Fitting a small helical binder to an archaeal exosome protein

An oily patch with charged edges poses an awkward chemical problem. A binder has to cover the hydrocarbon closely, yet any polar group it pulls out of water needs a new partner. The site on this archaeal exosome protein is such a surface: a helix rich in leucine and methionine, bordered by strands and loops bearing arginine, lysine and aromatic rings.

The target sequence: MERSFHHGRGMVFLMLALSACMPRFFHEIRMDAFVQATEDEEKVLRALVSLCGGIEAGGIERMETEGVHSNPIIILRVRVRKEREIRELLERWKGMKFWRESFNDVEDRLDGDLVFHVRVDKSSCLEGEPSLWKSGEAIDIRLKIAAYPASRDRARSTLMEHAAPDR

The starting binder, a 74-residue miniprotein: DKEELSDEMYAVAEEFFEKLMKLSDEELEPFEKYVKVYLKFRKKYDEDDDDVSEEEIKKIIKFLKEAIKVLAKQ

Co-folded model of the target and the binder:
């Protein structure tokens, strides 16, 4: 009986090793914010930065595309690929209402490429209380899930286990 | 690609650790060297995966699979 509650030196080493080398559960968080021709780009940038809690210098991609009738559309993109930064961002979102609500319809948000999609109202990000997109312009969050072998069931399990909201 | 290799590496490592967790401390001792090699690789990989090649990941996968085979023969 007492042996079941006592860990030897080898087992302690193994437990420490496990904690130090957890697998990656997510490969990337990508956030896209569209800037319409009539919008203030700096304001959209601030919304994006607010959502992700901070960005290293040079971490924002800026792409220009052509919209309907040759109106330019700018896309501001953030890619978070470092495991620590992904974990920190998810921990930030886990305590927020928009993240909790996104898990009410996981099947609709998880696609065939094992990407979990959440759209957030752009202006709400500036206010510091992101809300799920209902209409108008959004910031598109894409969370790419690691799964081996790749399957929807494994990706869903990983998502629910490691990204689910706080209670 | 590199993401797929990383995912395979994590799965193989998980299998290795799960099997090790079932061992007594005496049985575990010969495998501590394999764990240390993997830990050293993971420290490098976790700090900057851009500095780690697909070939290096493949080598670690092969290394872990050999460790699992050695473990299975005990």
């Amino acid at each position: 009986m007492e042996r079941s509650f006592h860990h030897g030196r080898g087992m302690v080493f193994l437990m420490l090793a496990l904690s130090a080398c957890m697998p990656r559960f997510f490969h990337e968080i990508r956030m896209d914010a569209f800037v319409q021709a009539t919008e203030d780009e700096e304001k959209v940038l601030r919304a994006l930065v607010s959502l992700c809690g901070g960005i290293e210098a040079g971490g924002i991609e800026r792409m220009e595309t052509e919209g309907v009738h040759s109106n330019p559309i700018i896309i501001l993109r953030v890619r978070v690929r470092k495991e620590r930064e992904i974990r920190e961002l998810l921990e930030r979102w886990k305590g927020m209402k928009f993240w909790r609500e996104s898990f009410n319809d996981v099947e609709d948000r998880l696609d065939g490429d094992l990407v979990f999609h959440v759209r957030v109202d752009k202006s709400s990000c500036l206010e510091g209380e992101p809300s799920l997109w209902k209409s108008g312009e959004a910031i598109d969050i894409r969370l790419k899930i690691a799964a081996y072998p790749a399957s929807r069931d494994r990706a869903r399990s990983t998502l629910m286990e490691h990204a689910a909201p706080d209670r | 690609d590199k993401e797929e290799l990383s995912d395979e590496m994590y799965a193989v490592a998980e299998e290795f650790f799960e099997k090790l967790m079932k061992l007594s401390d005496e049985e575990l001792e010969p495998f501590e060297k394999y764990v240390k090699v993997y830990l050293k690789f993971r420290k490098k990989y976790d700090e900057d995966d851009d500095d780690v090649s697909e070939e290096e990941i493949k080598k670690i996968i092969k290394f872990l699979k050999e460790a699992i085979k050695v473990l299975a023969k005990q």

Every structure and effect described here is computed by a model that predicts and rates the interface, and none is measured. Each candidate carries substitutions in the binder and is compared with the reference, the best design up to that point.

The first candidate combines D7L and D25I. Binder Asp7 hydrogen bonds to target His27 and rests against Ala146, while Asp25 touches target Gly8 and bonds to the backbone of Met11. The modelled interface deteriorates, and no reliable pose emerges. Neither new side chain can hydrogen bond, so the binder may have lost an anchor at each end of the site.

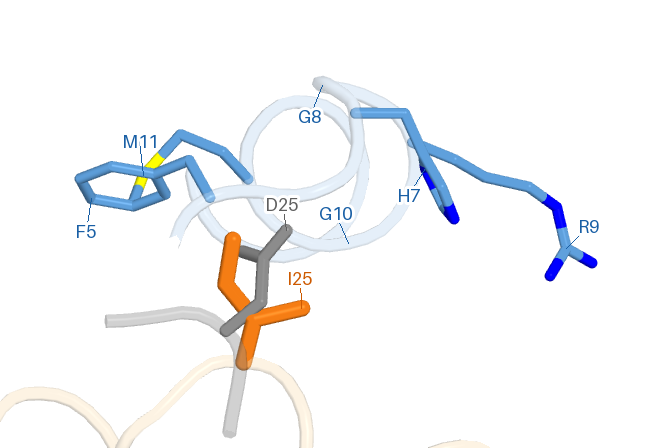
D25I near target Gly8, Gly10 and Met11, with the old side chain gray, the new one orange and the target blue. Only one of the repeated predictions is pictured each time, with dashes for its possible hydrogen bonds; the text follows the consensus of the predictions, so the two can differ.

Next come E3N and L28R. Binder Glu3 lies against target His27 and forms a salt bridge with Lys144, and Leu28 covers target Gly10 and Leu14. The calculation disfavors the pair and cannot place the binder with confidence. Asparagine gives up the charge pairing and arginine brings a charge to a nonpolar contact, either of which could be responsible.

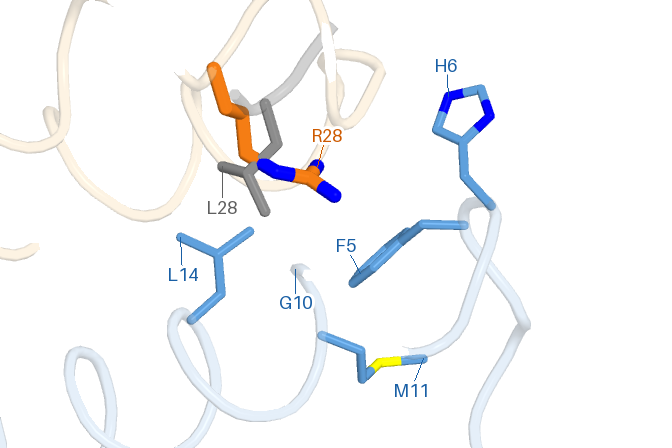
L28R beside target Gly10, Met11 and Leu14.

D7E lengthens the acid that bonds to target His27, and M21F alters a side chain nestled among target Met11, Leu14 and Leu18. The modelled interface improves, making this the reference. Phe21 keeps all three neighbors, and its broad, rigid ring plausibly covers them better. Glu7 shifts to target Tyr148 and Pro149, while binder Glu3 takes over the bond to His27. The credit cannot be divided between the substitutions.

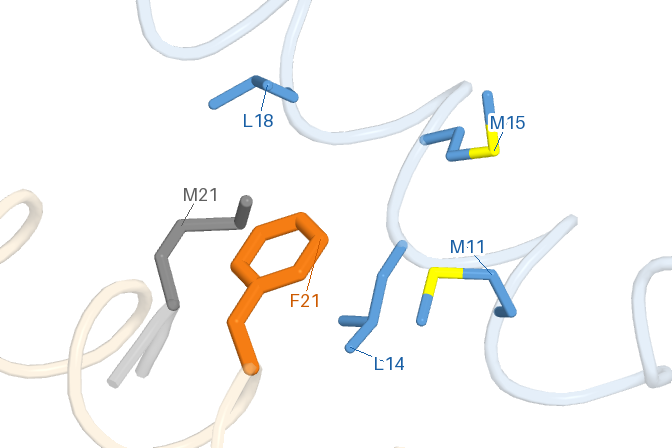
M21F among target Met11, Leu14, Met15 and Leu18.

Another candidate brings together E3M, Y10I and R42Y. All three original residues hydrogen bond to the target: Glu3 to His27, Tyr10 to the backbone of Arg24, and Arg42 to the backbone of Cys21 and Met22. Tyr10 also leans on target Pro23 and Tyr148. By the model, binding becomes far less likely, with no dependable pose. Disturbing three polar attachments at once is probably too much.

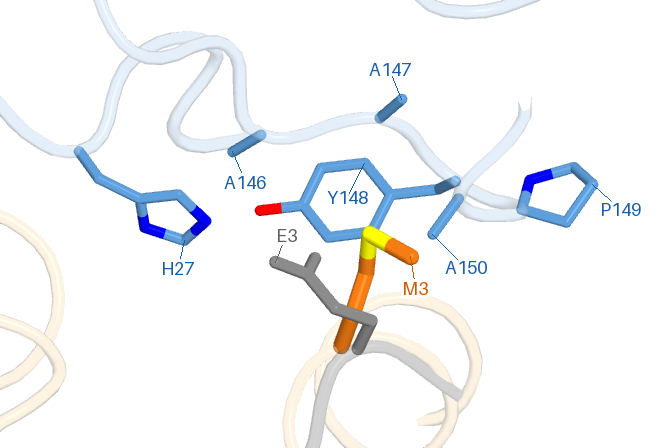
E3M overlaid on the earlier pose, near target His27 and Ala146 through Ala150.

E3Y replaces the same glutamate, which touches target Ala150 as well as His27, and K22A trims a lysine with no lasting target contact. The modelled interface deteriorates. Tyr3 settles against target His27 and Lys144 without the glutamate's hydrogen bond, and the backbone of binder Tyr45 and Asp46 loses bonds to target Arg24 and Glu83. Those distant losses suggest that the binder sits differently, at some cost.

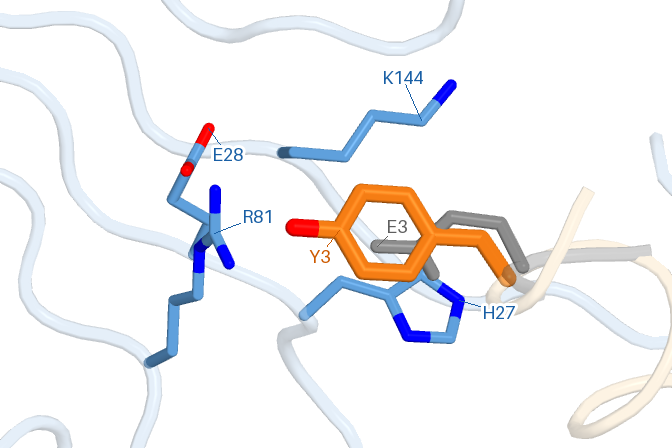
E3Y near target His27, Glu28 and Lys144, with the old binder overlaid on the new pose.

E14L and F17I lie about a turn apart on the binder's first helix. Glu14 has no regular partner, whereas Phe17 contacts target Leu14 and Ala17. The calculation favors this candidate, and it becomes the reference. Binder Leu14 now reaches target Cys21, Ile17 fits against target Ala17, Leu18 and Cys21, and binder Tyr38 gains a bond to the backbone of target Ala20. Two aliphatic side chains may follow this nonpolar helix better than an acid and a bulky ring.

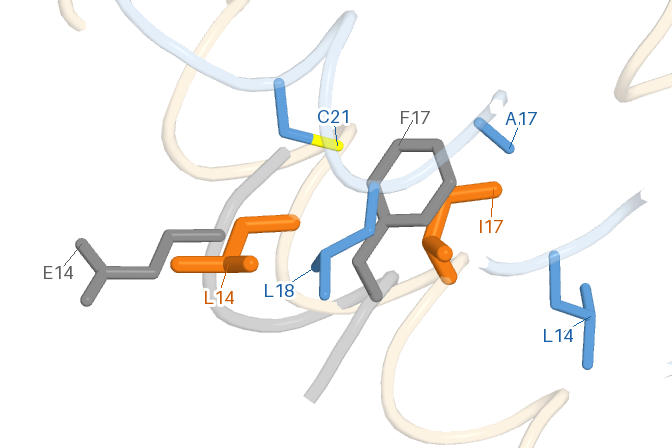
F17I and E14L facing target Leu14, Ala17, Leu18 and Cys21.

S24T changes a loop serine that stays clear of the target, and R42I replaces an arginine now bonded to the backbone of target Ala20 and Met22. The modelled interface deteriorates sharply. Thr24 also stays clear, Ile42 only grazes Ala20, and binder Glu3 loses its hold on target His27 and Tyr148. The likely problem is that isoleucine has neither the reach nor the donors to engage backbone carbonyls.

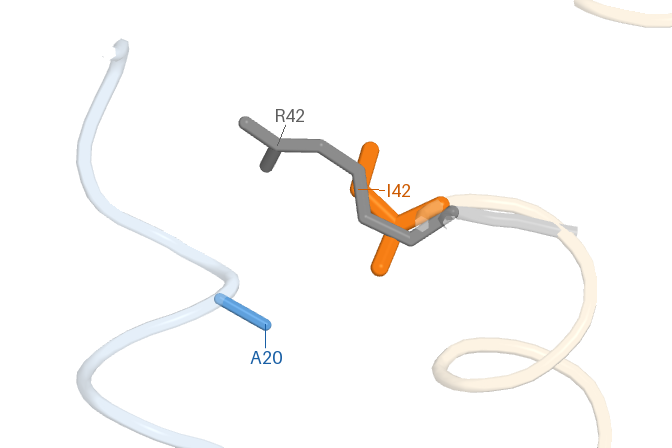
R42I beside target Ala20, with the old binder overlaid on the new pose.

L14M and Y38H affect the leucine on target Cys21 and the tyrosine that touches and bonds to target Ala20. The calculation strongly disfavors them and finds no convincing arrangement. Histidine may be too short to stand in for tyrosine, or flexible methionine may fit less snugly than leucine.

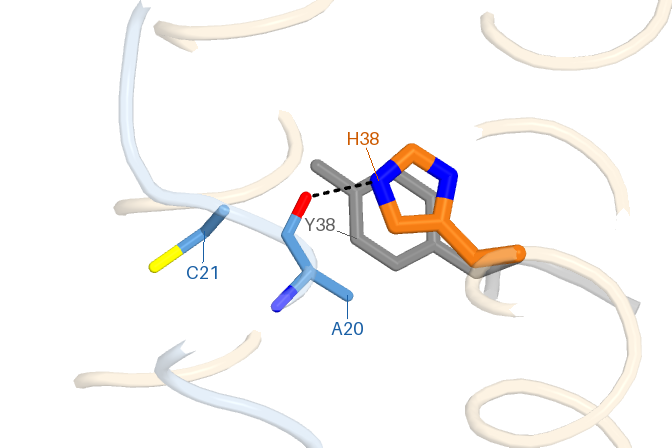
Y38H near target Ala20 and Cys21.

The next candidate carries A13E, E47N and D48E. Binder Ala13 brushes target Cys21, while Glu47 and Asp48 form salt bridges with target Lys82 and Arg81, respectively. Binding is much less likely by the model, and the pose is uncertain. A new charge beside the nonpolar helix could be costly, as could neutralizing one acid and lengthening another.

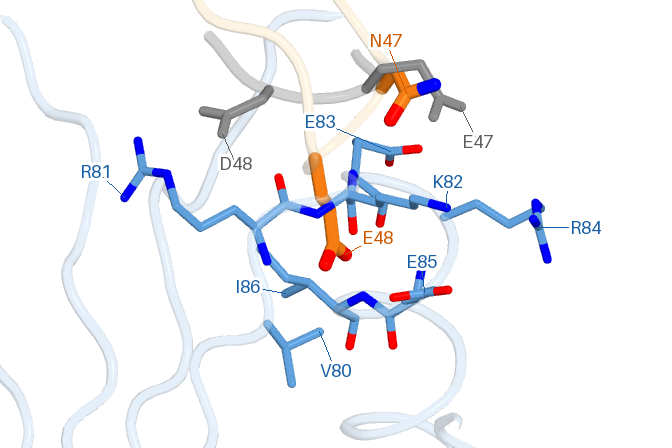
D48E and E47N overlaid on the earlier pose, near target Arg81, Lys82 and Glu83.

L14E and Y38F revisit the residues against target Cys21 and Ala20. The modelled interface deteriorates greatly, leaving no trustworthy pose. Phenylalanine lacks the hydroxyl to bond to Ala20, and glutamate removes a nonpolar contact. Earlier references docked with Glu14, though, so that acid does not by itself rule out a fit.

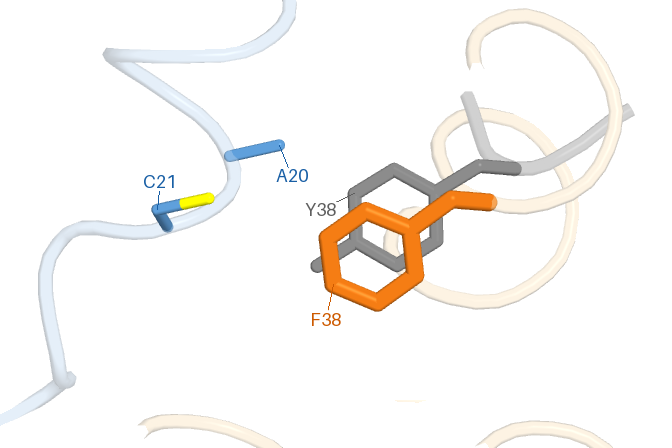
Y38F beside target Ala20 and Cys21.

Now E3Y is joined by E7D and E47A. In the reference, Glu3 bonds to target His27 and touches Ala146 and Tyr148, Glu7 rests on Tyr148, and Glu47 pairs with Lys82. The calculation disfavors this candidate. Tyr3 lies against target His27, Glu28 and Lys144, and Asp7 bonds to His27 and the backbone of Ala147. However, Ala47 cannot form the salt bridge, and binder Tyr10 loses its bond to target Arg24. These losses may outweigh the gains.

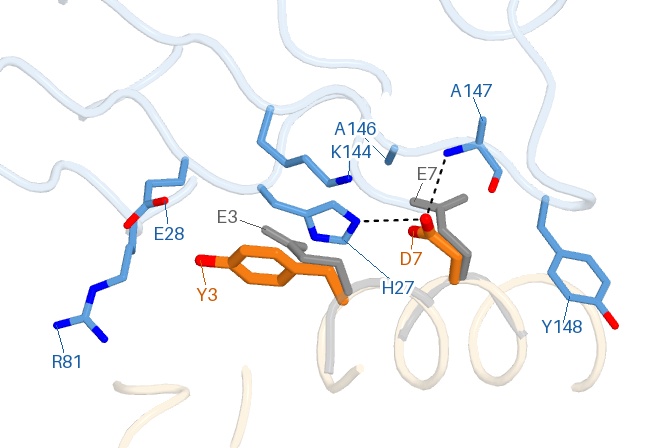
E3Y and E7D near target His27, Glu28, Lys144 and Tyr148, with the old binder overlaid on the new pose.

E3F also removes the glutamate bonded to target His27, while Y10G removes the ring that covers target Pro23 and bonds to the Arg24 backbone. The modelled interface deteriorates badly. Phe3 finds the same neighbors as Tyr3, but Gly10 makes no lasting contact. Glycine is the stronger suspect, since it leaves a gap and tends to destabilize helices.

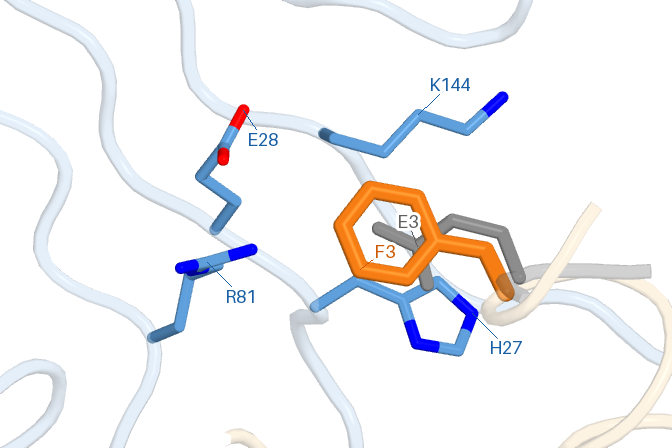
E3F near target His27, Glu28 and Lys144, with the old binder overlaid on the new pose.

D49L and D50N fall in a binder loop. Both aspartates form salt bridges with target Arg81, and Asp49 also pairs with Arg24 and bonds to His27. The model rates binding as far less likely. Leu49 scarcely reaches His27 and Asn50 has no steady partner, which suggests that this arginine-rich edge needs negative charge opposite it.

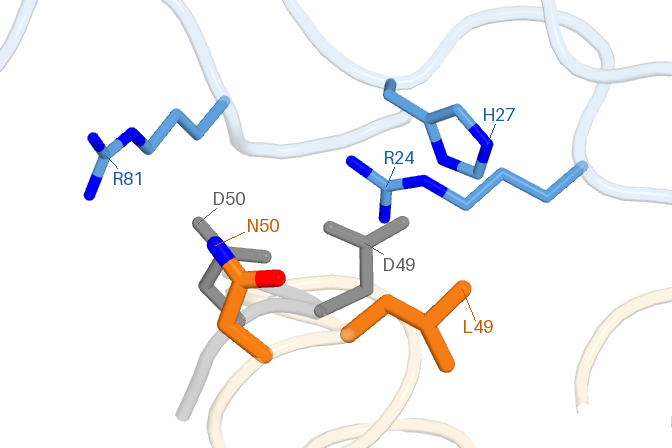
D49L and D50N near target Arg24, His27 and Arg81.

Another combination is E3Y, S6A and E7D. Glu3 again starts out bonded to target His27 and Glu7 on Tyr148, while Ser6 has no consistent contact. The modelled interface improves, giving a new reference. Tyr3 meets target His27, Glu28 and Lys144, Asp7 bonds to His27 and the Ala147 backbone, and Ala6 lightly touches His27. Binder Leu14 moves from target Cys21 to Pro23. Tyr3 and Asp7 made these same contacts when disfavored alongside E47A, so the difference may lie in keeping Glu47 or in alanine's preference for helices.

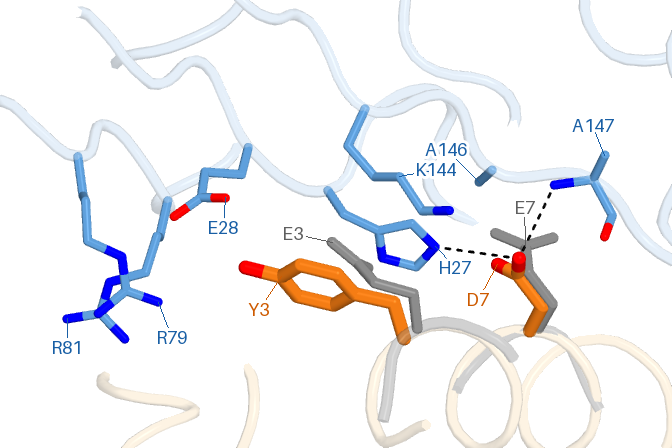
E3Y and E7D near target His27, Lys144 and Ala147, with the old binder overlaid on the new pose.

K19A, K22A and E47A shorten three charged side chains. Neither lysine holds a target contact, and Glu47 by now only skims target Lys82. This candidate is favored by the calculation and is carried forward. The alanines add no contacts, so the interface offers little explanation. Removing two lysines might ease repulsion from a positively charged site, and Glu47 no longer has a salt bridge to lose.

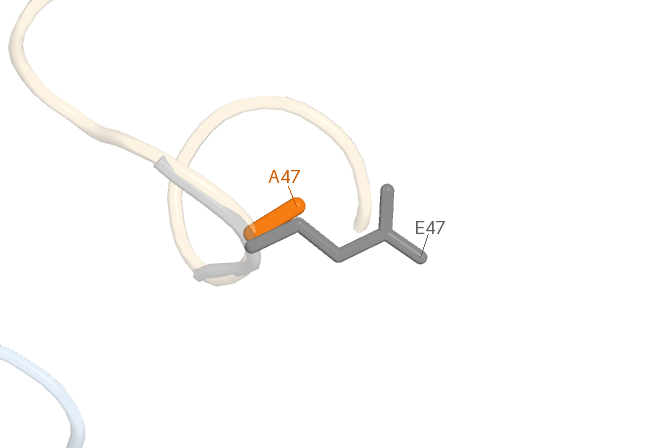
E47A, with no target residue close enough to be drawn.

That candidate is the best overall, with a confidently predicted interface that the calculation favors far above the starting one. It retains E3Y, S6A, E14L, F17I, K19A, M21F, K22A and E47A, with position 7 back to aspartate.

Its sequence: DKYELADEMYAVALEFIEALFALSDEELEPFEKYVKVYLKFRKKYDADDDDVSEEEIKKIIKFLKEAIKVLAKQ

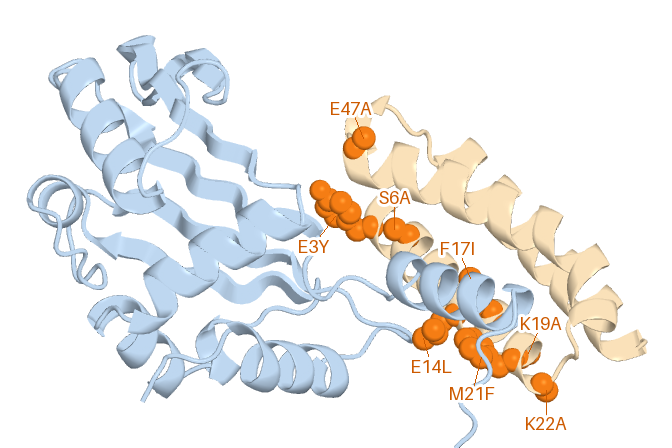
The final complex, with the target pale blue, the binder pale orange and side chains that differ from the start as orange spheres.

The predictions favor a nonpolar binder face against the target helix, with Ile17, Leu20, Phe21, Leu28, Val35 and Leu39 covering the stretch from target Gly10 to Cys21. Just beyond, binder Tyr10 and Leu14 cover target Pro23, and Tyr38 rests on Cys21. Around this core, the model prefers an aspartate at 7 for target His27 and Ala147, an aspartate at 25 and a long donor such as arginine at 42 for the target backbone, and acids at 48 to 50 facing target Arg79 and Arg81. Tyrosine at 3, against target His27 and Lys144, is favored only in company with Ala6 and Asp7.

Since every substitution was tested alongside others, these preferences are inferences. They argue against putting charge into the nonpolar face, shrinking the tyrosines at 10 and 38, neutralizing the acidic loop, or trading the anchors at 7, 25 and 42 for hydrocarbon.